# Reshaping a nanobody against a bacterial acyltransferase

Our target is a bacterial acyltransferase: MALLPLARLQCALAGVAWGKGWLFYGLPILQRHRASTMHFGAHLTLRSLAASNPLAPNHPVVLTTREAGAALSIGDHVGITGGAVVCAQRVSIGSRVMIGANSILCDTDFHPLDAAVRRERPLDAATAPVVIEDDVFIGMGCLILKGVTIGRGSVIGAGSVVTRDVPAGVIAAGSPARVIRAL

Our starting nanobody, numbered sequentially along the chain: QVQLQESGGGLVQAGGSLRLSCTTSGLISSIDVLSWFRQAPGEEREFVGAIILSDGSTDYADSVKGRFTISRDNAKNTFYLQMNSLKTEDTAVYYCAAFDFDSRYYRPLRGYWGQGTQVTVSS

In silico complex, binder last:
């Protein structure tokens, strides 16, 4: 009851425009870089409380833009349970996307892969955009890594690690994820 | 430690105006947001509007935009809710509140509430 008014204030402080029909079960963690954008469509559902979903988030939903110029966009009718969306460059989530409990999308390596570079410049990480097209269903416990596009209507099986693009209209699963079949 | 006290509530006819005051005292320097909420009988407490203390920007619920204005007088430690073009659905107990948020994650650390003031809009 009291959390929805606090979510409105949280968004105002973070510079995130409040959208029509939003439902927050518990407060997310919002960390927006001052020179970045977060733009979310109507009917966003964020489940941050363990009691809000049978698969129970292991922590509040994390939505973060980490750098100047980063852009995080979410379309209409998206649901996210726990997990994180980490944006250093660009993460685009379309409409009617469901992101299962505790899944993580990140468009950055966080640190350089080369050990010598990492010692000198630990925050100089490679980034590449993540794109989740409309009507995608991402199962619980998935990792969606930098540079991945998941095509319209596809399903990602629970526990998958997606390191490459997934075409539209398929089921993909595994670590690394592979196309299992057409839908 | 912040104390808040609302005043200025009362009975007003539809189409009329009313100005609510919220006097703040205590350790106000840690507060990020001053806000107005309202609660009608049998309903959940709802957001009315807020002012961000660092830059003075305001935000309002859609139901009151264009009719309600928040302002403040730092010399008097008071902030206001000017309510114009009042409707019967604006009838509620109005609360002022103050919040301190984690600057990193924008989650509330502490919240302080006034006791409320009744506003009744008659047709």
């Amino acid at each position: 009851m009291a959390l929805l008014p606090l979510a409105r204030l949280q968004c105002a402080l973070a510079g995130v425009a409040w959208g029509k029909g939003w439902l927050f079960y518990g407060l997310p963690i919002l960390q927006r870089h001052r020179a970045s954008t977060m733009h979310f469509g109507a009917h966003l559902t964020l489940r941050s409380l363990a009691a809000s979903n049978p698969l129970a988030p292991n922590h509040p939903v994390v939505l973060t833009t980490r750098e100047a110029g980063a852009a995080l966009s979410i379309g209409d009718h998206v649901g996210i349970t726990g997990g994180a969306v980490v944006c250093a460059q660009r993460v685009s989530i379309g409409s009617r996307v469901m992101i299962g409990a505790n899944s993580i999308l990140c468009d950055t390596d966080f640190h350089p892969l080369d050990a010598a570079v990492r010692r000198e410049r630990p925050l100089d990480a490679a980034t590449a955009p993540v794109v989740i097209e409309d009507d995608v269903f991402i199962g619980m416990g998935c990792l969606i890594l930098k540079g991945v596009t998941i095509g319209r209507g596809s399903v990602i099986g629970a526990g998958s690690v997606v390191t490459r693009d997934v075409p539209a209209g398929v089921i993909a699963a595994g670590s690394p994820a592979r196309v299992i079949r057409a839908l | 430690q912040v104390q808040l006290q609302e005043s200025g509530g009362g009975l007003v006819q539809a189409g009329g105006s009313l100005r609510l005051s919220c006097t703040t005292s205590g350790l106000i320097s840690s507060i990020d947001v001053l806000s107005w909420f309202r609660q009608a009988p049998g309903e959940e407490r709802e957001f009315v509007g807020a002012i961000i203390l660092s830059d003075g920007s305001t935000d309002y619920a859609d139901s009151v935009k264009g009719r309600f204005t928040i302002s403040r007088d730092n010399a008097k430690n008071t902030f206001y809710l000017q309510m114009n073009s009042l409707k019967t659905e604006d009838t509620a107990v109005y609360y002022c509140a103050a919040f301190d948020f984690d600057s990193r994650y924008y989650r509330p650390l502490r919240g302080y509430w006034g006791q409320g003031t009744q506003v009744t809009v008659s047709s």

Every structure and outcome here is a computed prediction, with no laboratory measurement behind it.

## Asp32Leu/Asp59Thr/Tyr105Glu

Relative to the starting design, Asp32Leu/Asp59Thr/Tyr105Glu is predicted to bind far worse. In CDR1, Asp32 only grazes the target's Leu13. In CDR2, Asp59 forms a salt bridge with target Arg8, which neutral threonine cannot keep. In CDR3, Tyr105 rests on target Ile29 and pairs backbones with Leu30. The variant has no reliable pose, so we can only suspect the lost charge pair and aromatic surface.

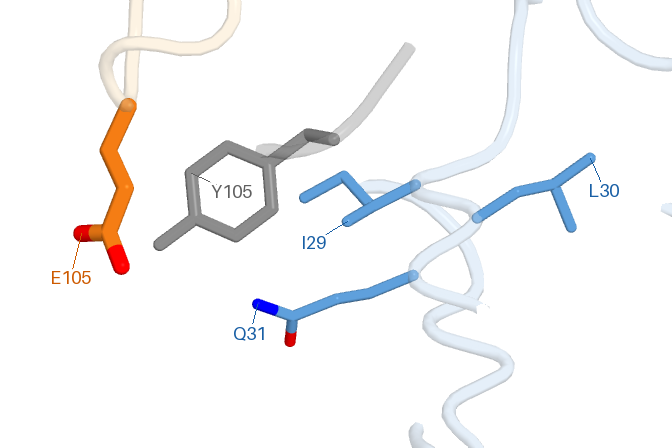
Tyr105Glu is overlaid on the earlier pose near target Ile29, Leu30 and Gln31, with the old side chain gray, the new one orange and the target blue. In every panel, a dashed line is a polar contact in that particular model; the discussion ignores those that don't recur across predictions.

## Asp32Tyr/Arg107Tyr/Pro108Leu

If we introduce Asp32Tyr/Arg107Tyr/Pro108Leu, the target is predicted to find the nanobody a looser partner. Arg107, in CDR3, hydrogen-bonds to the backbone of target Leu27 and Pro28, and both it and Pro108 lean on Leu27. Replacing proline may relax the loop, while tyrosine adds bulk at the other two positions. The placement is uncertain, and we keep the starting design.

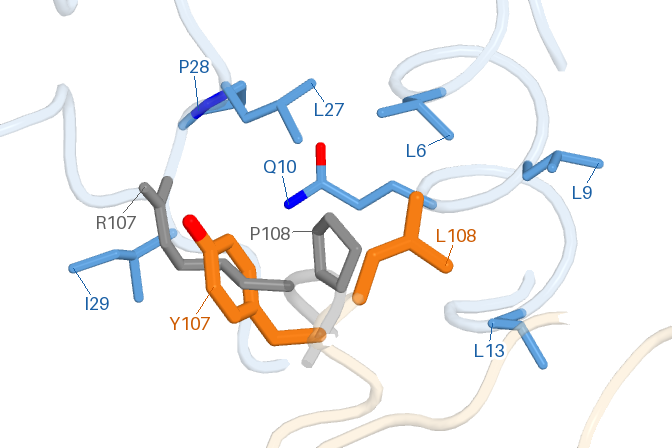
Arg107Tyr and Pro108Leu are overlaid on the earlier pose, with target Leu27, Pro28 and Ile29.

## Ser35His/Phe101Trp/Arg104Tyr

The affinity of Ser35His/Phe101Trp/Arg104Tyr is estimated to be far lower than that of the working design, our best so far. Ser35, in CDR1, touches target Leu9, while Phe101, in CDR3, lies against Leu9, Gln10 and Leu13 on the same helix. Arg104 just brushes target Leu30 and Gln31. Two larger side chains may crowd the helix, though no dependable pose confirms this.

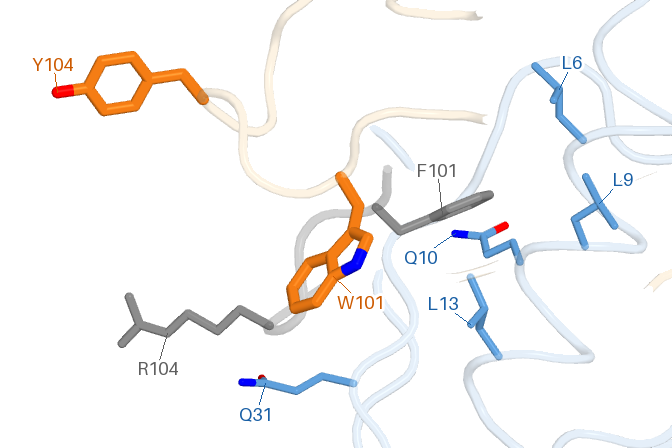
Phe101Trp and Arg104Tyr are overlaid on the earlier pose, with target Leu9, Gln10, Leu13 and Gln31.

## Asp59Ser/Tyr106Phe/Arg107Leu

The modeling suggests that Asp59Ser/Tyr106Phe/Arg107Leu loosens binding compared with the working design. Tyr106, in CDR3, covers target Leu13 and Ala14 and makes a backbone hydrogen bond with Gln10, all of which phenylalanine could in principle preserve. Serine, however, gives up the charge facing target Arg8, and leucine lacks arginine's hydrogen-bonding side chain. With the pose unresolved, we cannot apportion the loss.

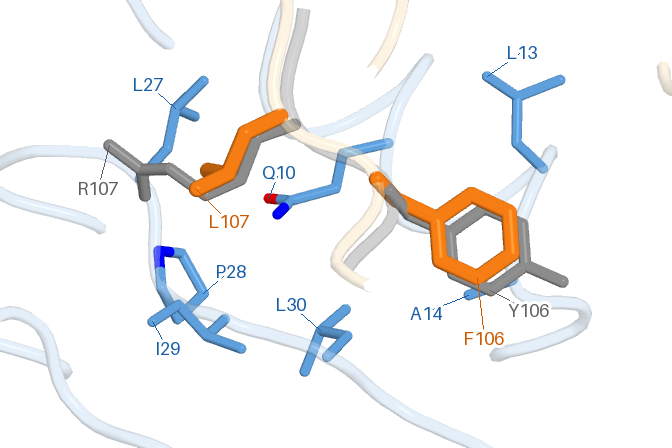
Tyr106Phe and Arg107Leu appear with target Gln10, Leu13, Ala14, Leu27 and Pro28.

## Phe99Leu/Tyr105Leu/Pro108Val

Set Phe99Leu/Tyr105Leu/Pro108Val against the working design, and the variant is predicted to bind much more weakly. These CDR3 positions all meet hydrophobic target residues: Phe99 meets Leu6 and Leu9, Tyr105 meets Ile29, and Pro108 meets Leu27. The replacements are hydrophobic too, yet no convincing complex emerges. Perhaps shape and loop stiffness matter as much as greasiness.

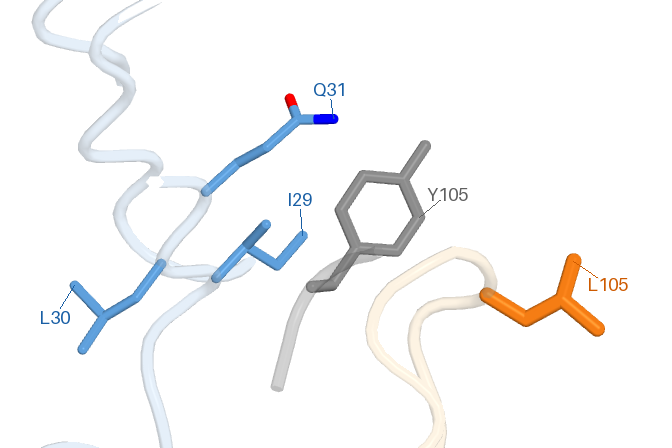
Tyr105Leu is overlaid on the earlier pose beside target Ile29, Leu30 and Gln31.

## Val33Phe/Phe99His/Pro108Leu

Carrying Val33Phe/Phe99His/Pro108Leu, the nanobody is expected to form a far weaker interaction than the working design does. Val33, in CDR1, fits against target Leu9 and Leu13, where phenylalanine may be too large. Histidine at 99 offers a more polar ring to target Leu6 and Leu9, and the proline beside target Leu27 goes again. Without a trustworthy pose, all three remain suspects.

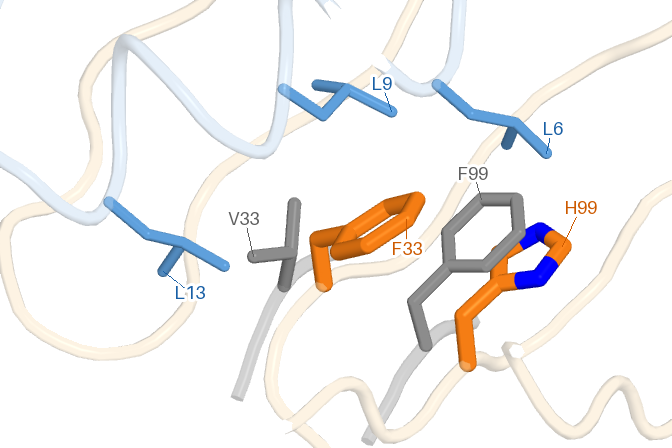
Val33Phe and Phe99His are shown with target Leu6, Leu9 and Leu13.

## Tyr106Lys/Arg107Leu/Leu109Ile

Relative to the working design, Tyr106Lys/Arg107Leu/Leu109Ile is predicted to bind better. Lys106 keeps the backbone hydrogen bond with target Gln10 and still touches Leu13, plausibly through its long hydrocarbon stem, though it loses Ala14. Leu107 gives up arginine's hydrogen bonds but stays against target Leu27, a natural hydrophobic match. Position 109, also in CDR3, has no lasting contact before or after.

Nearby, Arg104 gains a backbone hydrogen bond with target Gln31, so the loop may have resettled. No single mutation earns the credit, and we carry all three forward.

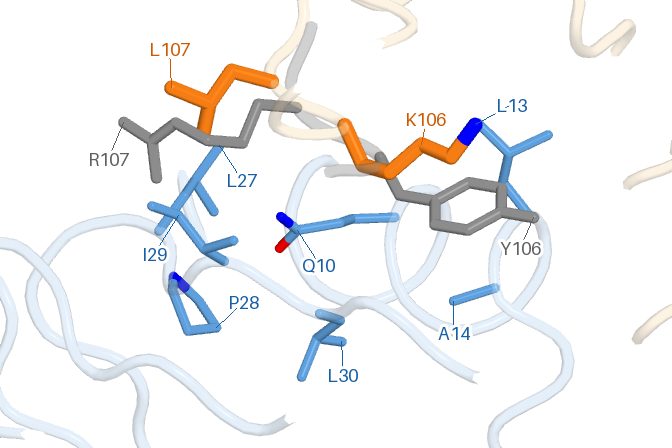
Arg107Leu and Tyr106Lys are shown with target Gln10, Leu13, Ala14 and Leu27.

## Asp32Pro/Phe101Tyr/Leu107Asn

With Asp32Pro/Phe101Tyr/Leu107Asn built into the new working design, the target is predicted to find it a much looser partner. Asp32 now rests on target Leu13, and proline could distort CDR1 there. Tyrosine at 101 adds a hydroxyl near target Leu9 and Leu13, while asparagine at 107 offers Leu27 a short polar group. That chemistry seems ill suited, but the pose is too uncertain to tell.

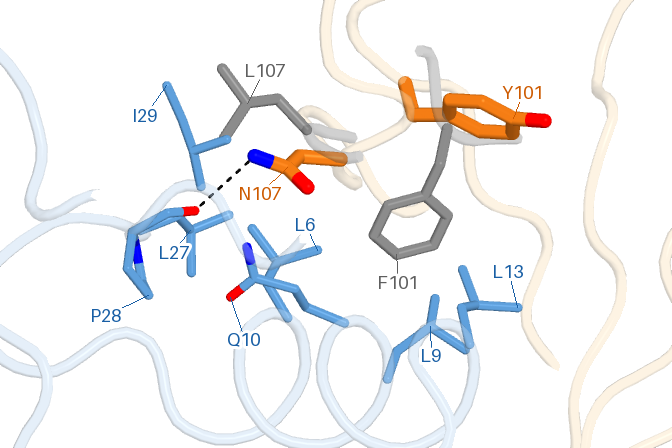
Leu107Asn and Phe101Tyr appear with target Leu9, Gln10, Leu13 and Leu27.

## Ile31Leu/Arg104Gln/Tyr105Asn

We estimate the affinity of Ile31Leu/Arg104Gln/Tyr105Asn to be far below that of the working design. The nanobody's Ile31, in CDR1, makes no persistent contact. Arg104 has its backbone hydrogen bond with target Gln31, and Tyr105 now only leans on Ile29. Shortening both neighbors might weaken the hold on this target strand, but the variant settles into no clear pose, leaving the cause open.

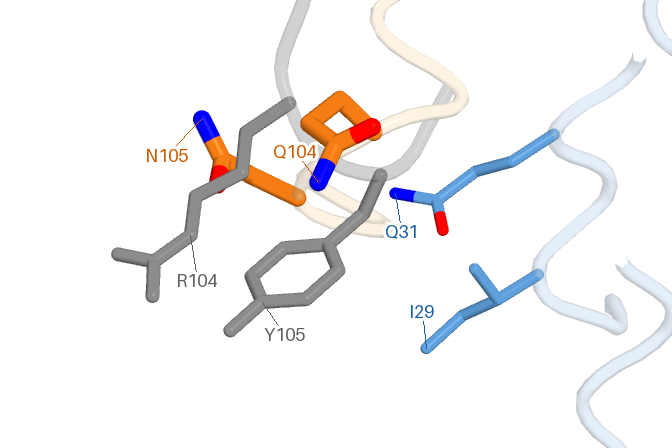
Tyr105Asn and Arg104Gln are overlaid on the earlier pose, with target Ile29 and Gln31.

## Asp59Gly/Phe101Trp/Pro108Glu

Modeling indicates that Asp59Gly/Phe101Trp/Pro108Glu greatly loosens binding versus the working design. Glycine removes the partner for target Arg8, tryptophan enlarges the ring against the helix, and glutamate puts a charge where proline meets target Leu27. Each is a plausible liability, and the complex cannot be placed with confidence.

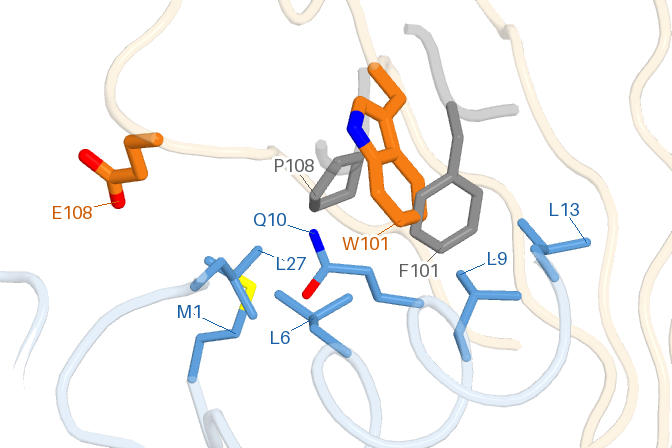
Phe101Trp and Pro108Glu are shown with target Leu6, Leu9, Gln10, Leu13 and Leu27.

## Ser57Arg/Asp100Glu/Tyr105Asn

So, Ser57Arg/Asp100Glu/Tyr105Asn versus the working design: the variant is predicted to bind more tightly. In CDR2, Ser57 has no regular contact, whereas arginine reaches the backbone of target Ala12 and Leu13. Near a helix end, free carbonyls make good hydrogen-bond partners for arginine. Position 100, in CDR3, stays out of steady contact.

Asn105 keeps touching target Ile29 and restores the backbone pairing with Leu30, while Lys106 picks up target Ala14. We have just seen Tyr105Asn in a losing combination, so its company evidently matters. All three mutations join the working design.

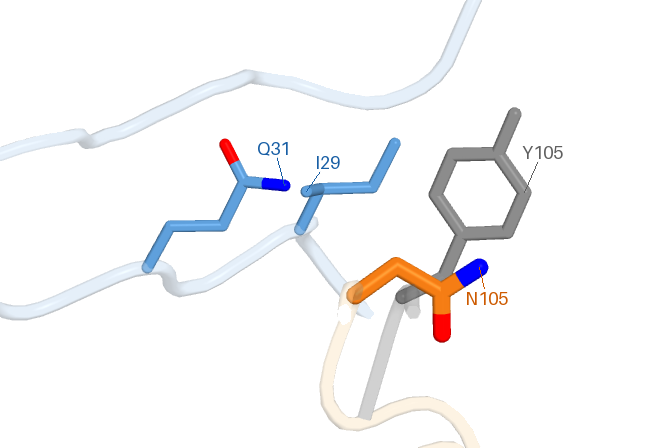
Tyr105Asn appears beside target Ile29 and Gln31.

## Ile52Leu/Asn105Arg/Leu107Asn

Carrying Ile52Leu/Asn105Arg/Leu107Asn, the nanobody is expected to interact far more weakly than the working design. Ile52, in CDR2, nestles against target Ala12 and Leu13, and leucine branches differently. A long arginine at 105 might disturb the pairing with target Leu30, and asparagine at 107 again takes hydrophobic surface from Leu27. These remain guesses, since no credible pose results.

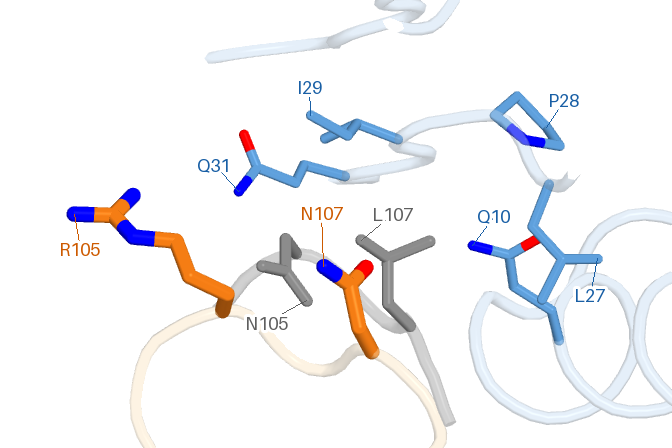
Asn105Arg and Leu107Asn are shown with target Leu27, Pro28, Ile29 and Gln31.

## Ile31Leu/Ser103Arg/Arg104Gln

Compared with the working design, Ile31Leu/Ser103Arg/Arg104Gln is predicted to bind better. Neither position 31 nor position 103, in CDR3, touches the target consistently, before or after. Gln104 actually loses the backbone hydrogen bond with target Gln31 and only skims it and Leu30. The gains are next door: Asn105 hydrogen-bonds to target Gln31, and Lys106 reaches Leu30. The benefit may therefore come indirectly, through loop shape.

Notice that Ile31Leu, Arg104Gln and Asn105 lost heavily together earlier. The difference now is Arg57, Glu100 and Arg103, and the contacts don't settle which matters. We keep all three new mutations.

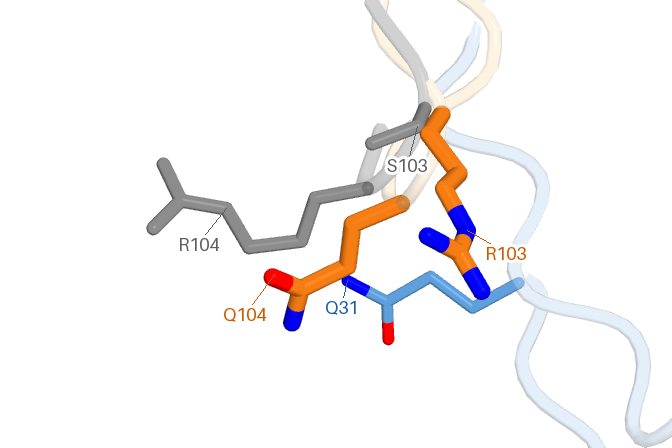
Arg104Gln and Ser103Arg are shown near target Gln31.

## Asp32Phe/Asn105Leu/Leu107Tyr

Add Asp32Phe/Asn105Leu/Leu107Tyr to the working design, and the target is predicted to find a far looser partner. Leucine at 105 has no amide to offer target Gln31. Aromatic rings at 32 and 107 may fit poorly against target Leu13 and Leu27, however hydrophobic those partners are. The modeled placement is too doubtful to separate these possibilities.

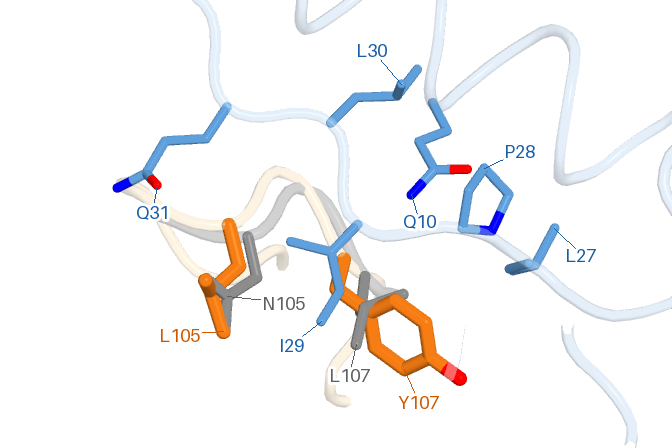
Asn105Leu and Leu107Tyr appear with target Leu27, Ile29, Leu30 and Gln31.

## Ala50Gly/Ile52Leu/Pro108Gly

The estimated affinity of Ala50Gly/Ile52Leu/Pro108Gly falls far below the working design's. Ala50, in CDR2, only lightly meets target Leu9, while Ile52 sits on Ala12 and Leu13, and Pro108 on Leu27. Two glycines remove contact surface and free the backbone, which could make the bound shape costlier to adopt. We have no firm pose to check that against.

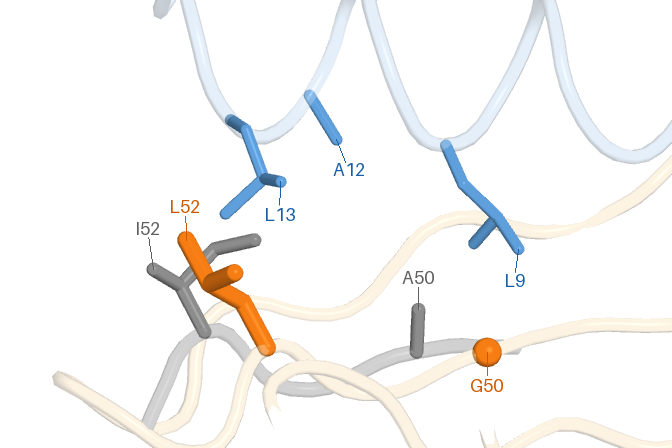
Ile52Leu and Ala50Gly are shown with target Leu9, Ala12 and Leu13.

## Asp32Thr/Ile52Val/Asn105Ile

The modeled complex suggests that Asp32Thr/Ile52Val/Asn105Ile loosens binding greatly versus the working design. Here we can see what goes missing. Thr32 hardly reaches target Leu13, and the shorter Val52 keeps Leu13 but loses Ala12. Ile105 still touches target Ile29, but both the backbone pairing with Leu30 and the hydrogen bond to Gln31 disappear. The contacts thin at all three positions, so the loss may be shared.

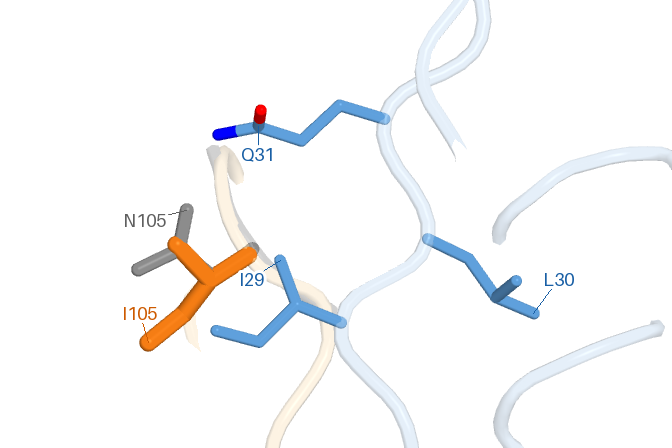
Asn105Ile appears beside target Ile29, Leu30 and Gln31.

## What this target wants

The best design overall combines Tyr106Lys/Arg107Leu/Leu109Ile, Ser57Arg/Asp100Glu/Tyr105Asn and Ile31Leu/Ser103Arg/Arg104Gln. It is predicted to bind far better than the start, with moderate confidence in its interface.

Its sequence is: QVQLQESGGGLVQAGGSLRLSCTTSGLISSLDVLSWFRQAPGEEREFVGAIILSDGRTDYADSVKGRFTISRDNAKNTFYLQMNSLKTEDTAVYYCAAFEFDRQNKLPIRGYWGQGTQVTVSS

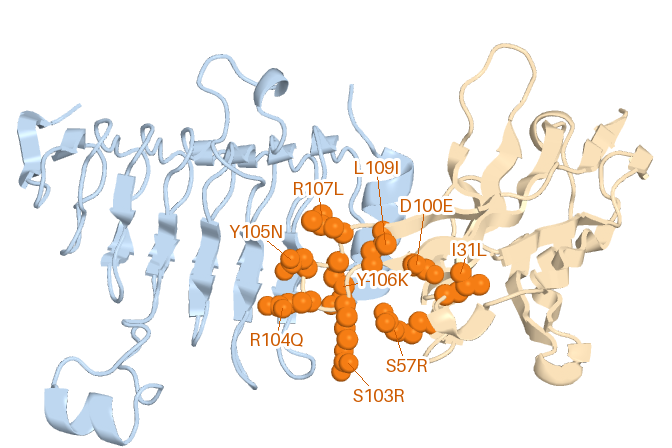
The whole final complex shows the target in pale blue and the nanobody in pale orange, with side chains that differ from the start as orange spheres.

The predictions favor a close, mostly hydrophobic fit around the target helix bearing Leu6, Leu9 and Leu13. The nanobody supplies Val33, Ile52, Phe99 and Phe101, with small Ser35 and with Asp32 beside them. Framework Phe37 and Phe47 contribute too, though neither is varied here. Polar contacts flank this patch: acidic Asp59 and a backbone hydrogen bond from Tyr60 engage target Arg8, and long, basic Arg57 reaches the backbone of Ala12 and Leu13.

Along the target's neighboring loop and strand, the predictions favor a small amide at 105, pairing with Leu30 and bonding to Gln31. They favor lysine's long stem at 106, spanning helix and strand, and leucine and rigid proline at 107 and 108 against target Leu27.

They disfavor combinations that remove the charge at 59, replace Pro108, alter Ile52 or either CDR3 phenylalanine, or put an aliphatic side chain at 105. Since mutations always come in threes, these are patterns rather than isolated effects, and a mutation from a predicted loser can still belong in a predicted winner.